# Reading an interface: a minibinder against a HepT-like protein

Our starting design is a helical minibinder of 63 residues, and prediction finds no settled way for it to sit on its target, a HepT-like domain-containing protein from a Deltaproteobacteria bacterium. Every structure and binding outcome here is computed rather than measured.

Target: MAVSTLIPLLIRRECLELDRLVDLCINRYHRRDDFARQGEEDILSDSLAMCIHSFYTGIERIFKAIIREVDGVTSSGPEWHRNLLSAMSVECPGVRPAVISEDTFRSLDDYRAFRHLFRNIYTYRIEPKRIFELIDVLVGTWEMTKRDLEKFLVFLERVE

Starting binder: MAESHAEKALELFAEGKAFSEEFLREFSKLKAELKELKKSDDPEDQKLFETDMEILQYILERI

Mutations always refer to the binder, and each variant is built on the running best and compared with it.

## 1. I63N

Ile63, the binder's last residue, has no contacts we can trust. Making it asparagine is predicted to be damaging, and the starting design stays. The variant also lacks a reliable pose, so contacts cannot explain the drop.

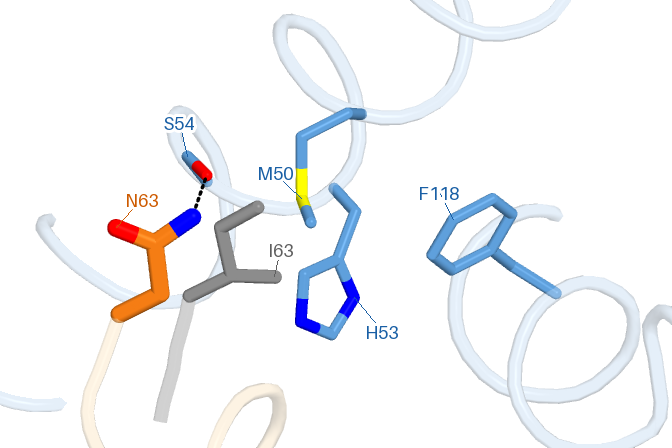
I63N near target Met50, His53, Ser54 and Phe118, with the old side chain gray, the new one orange and target residues blue. Only one of the repeated predictions is pictured each time, with dashes for its possible hydrogen bonds; the discussion ignores those that don't recur across predictions.

## 2. S28G

This mutation removes the side chain of Ser28 in helix 2, whose partners are likewise unknown. Computed binding hardly moves. The binder's placement remains uncertain, and the serine stays.

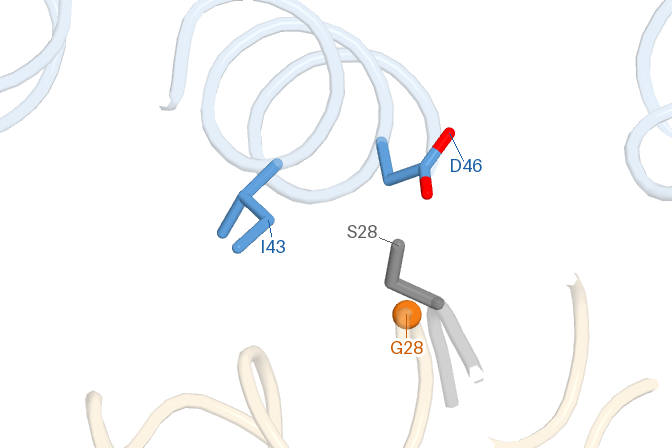
S28G near target Ile43 and Asp46.

## 3. K38Y+M53K

Lys38 in helix 2 and Met53 in helix 3, neither with established contacts, change together. The pair is predicted to be advantageous and becomes the running best. A credible pose appears: Tyr38 rests against target Tyr122 and Thr123, and Lys53 also lies against Tyr122. Covering that aromatic ring may anchor the binder, though neither mutation can take sole credit.

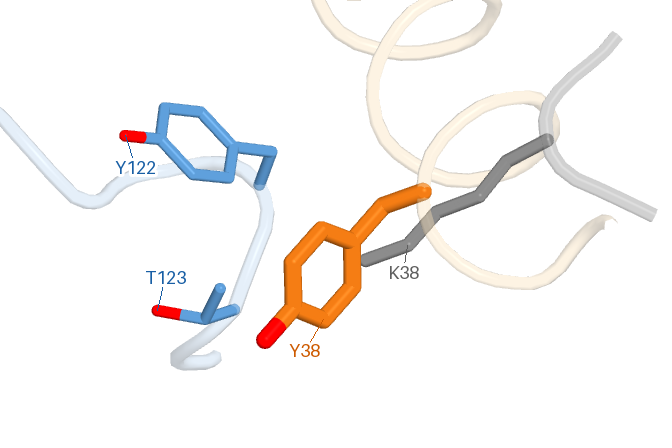
K38Y beside target Tyr122 and Thr123.

## 4. F19N

Phe19, in a binder loop, packs against target Leu24, Met50 and Cys51, and its backbone hydrogen-bonds to target Arg28. With asparagine here, computed binding goes down sharply. The pose is no longer reliable, probably because a small polar amide cannot replace a large ring on this hydrophobic patch.

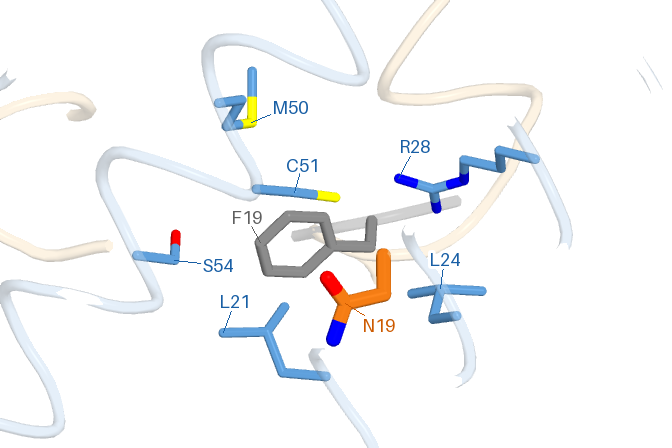
F19N among target Leu21, Leu24, Arg28, Met50 and Cys51.

## 5. E61D

Glu61 in helix 3 only grazes target Arg119, and aspartate shortens it by one carbon. Computed binding goes up, and the mutation is carried forward. Asp61 forms a salt bridge with Arg119, while binder Gln57 gains hydrogen bonds to that arginine's side chain and backbone. The shorter acid apparently puts its charge in a better place.

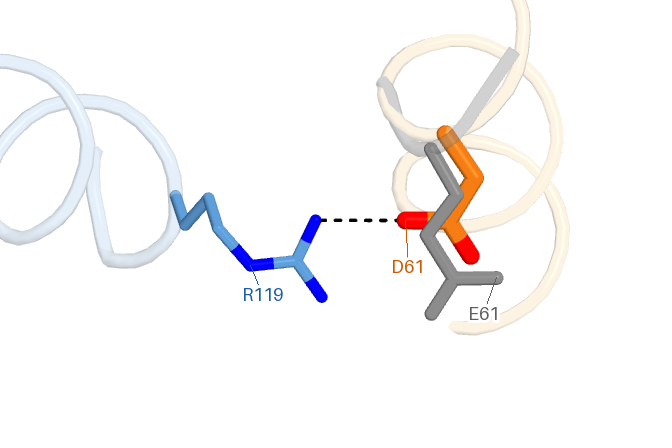
E61D beside target Arg119.

## 6. K35I

Lys35 in helix 2 lies against target Tyr122. Isoleucine in its place is predicted to be damaging. Ile35 still touches the ring and several contacts appear elsewhere, but binder Tyr38 loses its own contact with Tyr122. Lysine's long, flexible chain may fit this spot better than a branched one.

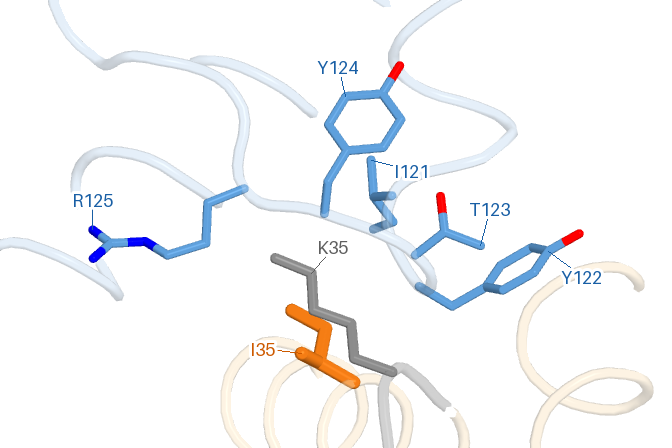
K35I beside target Tyr122 and its neighbors.

## 7. K31Q+K35E

Both helix 2 lysines give up their positive charge: Lys31, which pairs with target Asp46 and packs on Ile121, and Lys35, on Tyr122. Computed binding goes down. Gln31 touches Asp46 without a salt bridge, and Glu35 merely brushes target Tyr124 and Arg125. Binder Phe27 also leaves Ile121, and Tyr38 leaves Tyr122. Either mutation could be responsible.

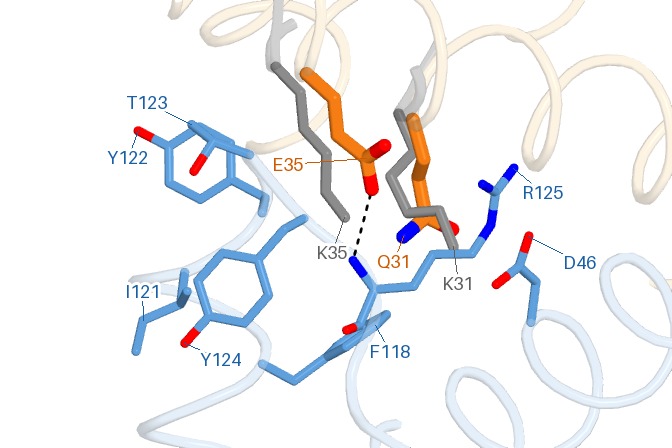
K31Q+K35E near target Asp46, Ile121, Tyr122, Tyr124 and Arg125.

## 8. L24I

Binder Leu24 in helix 2 contacts target Ser47 and Met50. Its isomer is predicted to be tolerated, with no clear gain, so leucine stays. Ile24 keeps both partners and adds target Ile43, suggesting that either shape fits in this design.

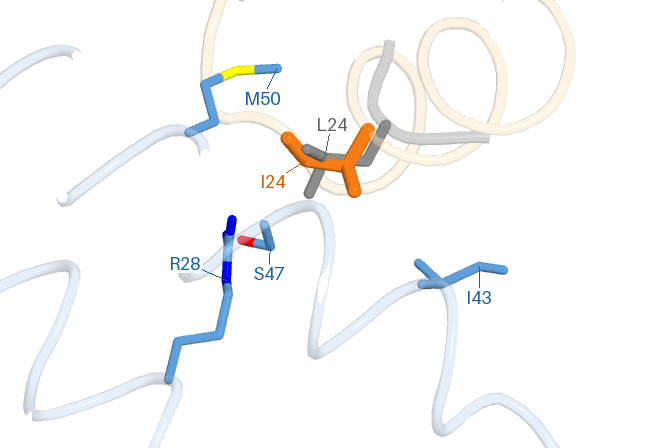
L24I among target Ile43, Ser47 and Met50.

## 9. A9M

Ala9 in helix 1 has no consistent contact with the target. Lengthening it to methionine leaves computed binding about level, and the running best is unchanged. Met9 only skims target Met50, probably too lightly to matter.

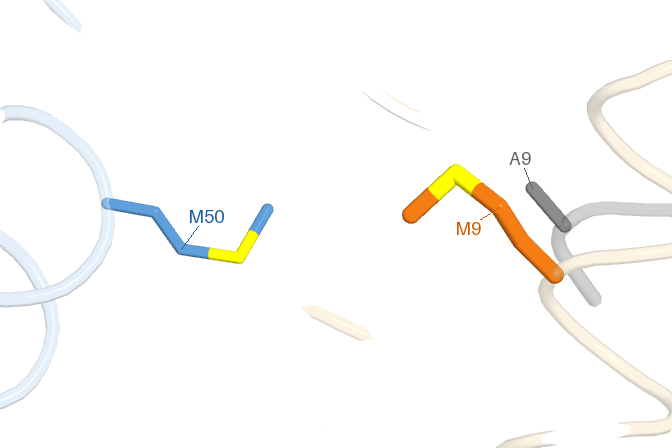
A9M near target Met50.

## 10. R25D

Arg25 in helix 2 rests on target Ile43. Reversing its charge is predicted to be damaging. Asp25 scarcely reaches Ile43, so lost packing is one likely cause. An acid may also be unwelcome near target Glu40.

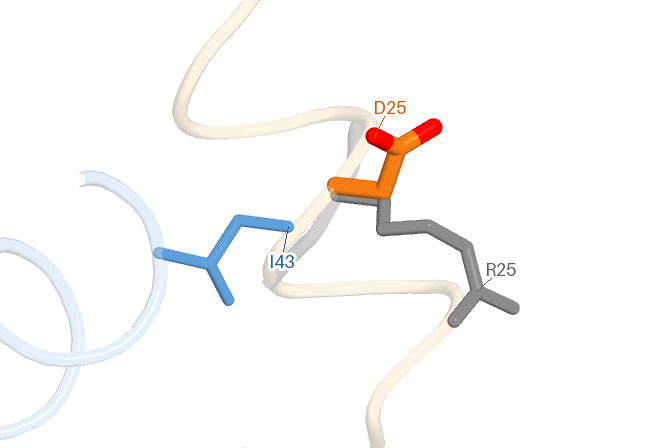
R25D beside target Ile43.

## 11. F19M+F27N

Phe19 now covers target Leu21, Leu24, Met50 and Cys51, while Phe27 in helix 2 contacts target Asp46, Met50, Phe118 and Ile121. Replacing both rings is predicted to be severely damaging. No dependable pose remains. The binder has presumably lost much of its hydrophobic footing, though we cannot divide the cost between the mutations.

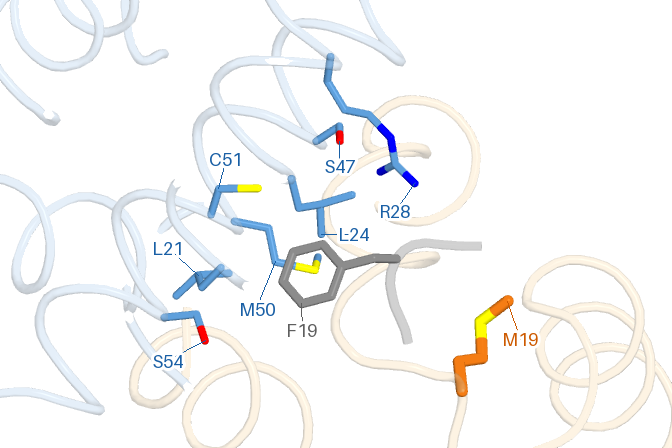
F19M, with the variant laid onto the earlier design's pose, near target Leu21, Leu24, Met50 and Cys51.

## 12. K31Y+K53E

Lys31 bridges to target Asp46 and touches Ile121, and Lys53 lies on target Tyr122. When they become tyrosine and glutamate, computed binding goes down steeply. The binder can no longer be placed with confidence. Tyrosine cannot supply the salt bridge, and glutamate offers the target's ring a shorter chain of opposite charge; either or both may matter.

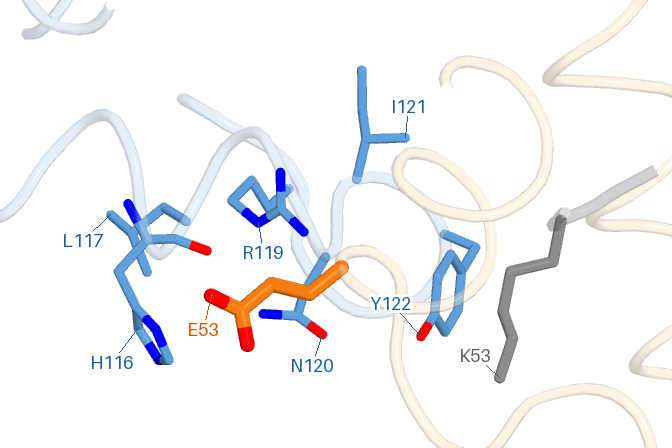
K53E, with the variant laid onto the earlier design's pose, near target Arg119, Ile121 and Tyr122.

## 13. F27Y

This mutation adds a hydroxyl to Phe27, which sits among target Asp46, Met50, Phe118 and Ile121. The addition is predicted to be damaging. Tyr27 keeps Asp46 and Phe118 but loses Met50 and Ile121, as though the polar tip pushes the ring out of its hydrophobic seat.

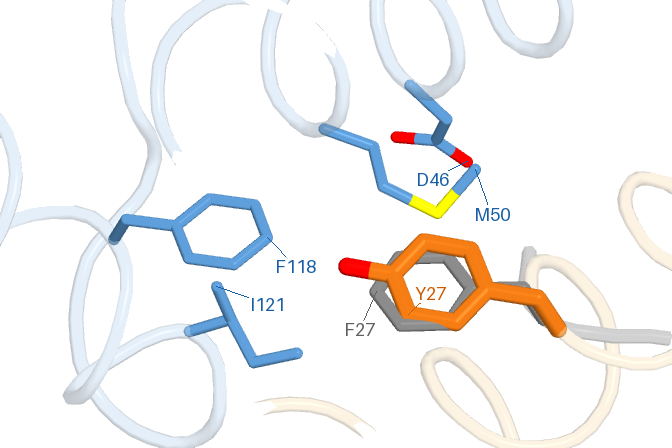
F27Y among target Asp46, Met50, Phe118 and Ile121.

## 14. A9M+Q57D

Ala9 has no steady partner, while Gln57 in helix 3 hydrogen-bonds to target Arg119. Changing both is predicted to be advantageous, giving a new running best. Met9 makes no lasting contact, but Asp57 forms a salt bridge with Arg119, and binder Lys53 gains a hydrogen bond to that arginine's backbone. Since A9M alone made little difference, Q57D is the likelier cause.

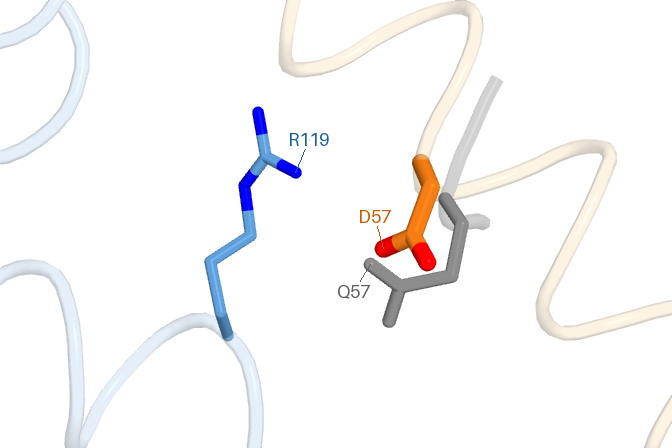
Q57D beside target Arg119.

## 15. L24I

In the present running best, binder Leu24 touches target Ile43 and Ser47. With isoleucine, computed binding goes up, and the mutation is kept. Ile24 packs against target Asp46 and Ser47, and binder Ser28 gains a hydrogen bond to Asp46, although Asp61 loses a salt bridge to target Arg115. Helix 2 may settle more snugly. Compare variant 8: a mutation's effect can depend on its background.

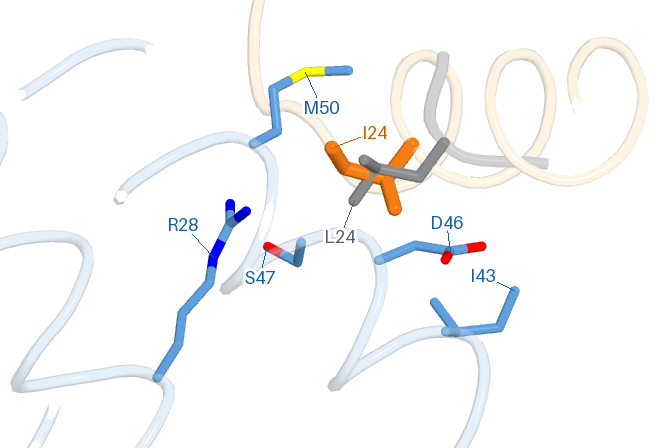
L24I among target Ile43, Asp46 and Ser47.

## 16. Y38V

Binder Tyr38 leans on target Tyr122. The much smaller valine is predicted to be tolerated, but does not displace the running best. Val38 still reaches Tyr122, so a ring seems unnecessary here, even though binder Lys53 loses its hydrogen bond to the backbone of target Arg119.

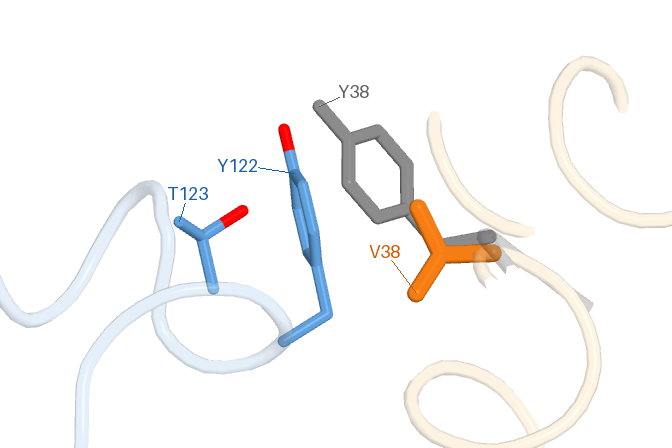
Y38V beside target Tyr122 and Thr123.

## 17. Y38N

Next, polar asparagine replaces the same tyrosine against target Tyr122. Computed binding is essentially unchanged, and Tyr38 stays. Asn38 maintains the contact, suggesting that this position accepts quite different chemistries.

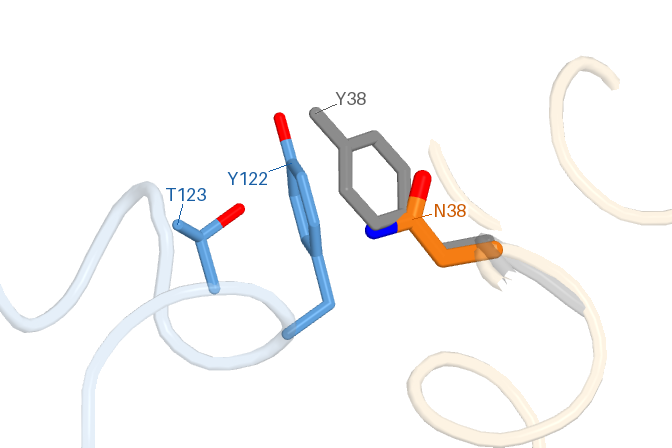
Y38N beside target Tyr122 and Thr123.

## 18. F19V+F23M

Phe19 spans target Leu21, Leu24, Met50 and Cys51, and Phe23 in helix 2 also packs on Met50. With valine and methionine in their places, computed binding goes down a long way. Val19 retains only Leu24 and the backbone hydrogen bond to target Arg28, while Met23 hardly meets Met50. Both are hydrophobic, so the lost size and shape probably matter, though their shares are unknown.

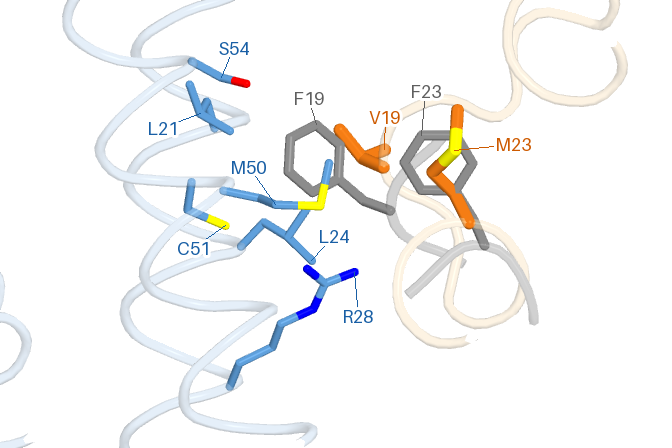
F19V+F23M near target Leu21, Leu24, Arg28, Met50 and Cys51.

## What this target wants

The best design overall is variant 15, carrying A9M+L24I+K38Y+M53K+Q57D+E61D. It has a confidently modelled interface and far better predicted binding than the start.

Final binder: MAESHAEKMLELFAEGKAFSEEFIREFSKLKAELKELYKSDDPEDQKLFETDKEILDYILDRI

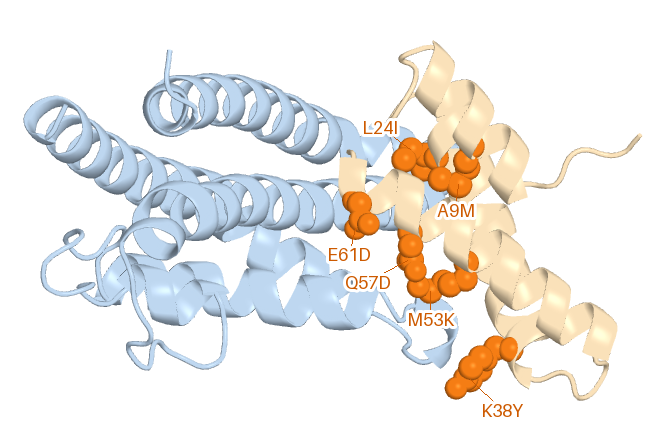
The final complex, with the target pale blue, the binder pale orange and side chains that differ from the start as orange spheres.

The predictions favor a hydrophobic center around target Met50. Binder Phe19 covers the patch extending to target Leu21, Leu24 and Cys51, while Phe27 reaches toward target Phe118 and Ile121. Binder Phe23 and Ile63 also touch Met50, and Ile24 fits against target Asp46 and Ser47.

Around that center, they favor complementary charges: short acids at binder positions 57 and 61 for target Arg119, Lys31 for target Asp46, and Arg25, which in the final model pairs with target Glu40. Target Tyr122 is covered by binder Lys35, Tyr38, Phe49 and Lys53. Position 38 also accepts valine or asparagine, and position 9 seems to contribute little.

The changes to avoid, by these predictions, are shrinking the central phenylalanines or making them polar, even by a hydroxyl at position 27, and placing an acid at position 25. Lysines 31, 35 and 53 are also best kept, although the evidence for 31 and 53 comes only from paired mutations.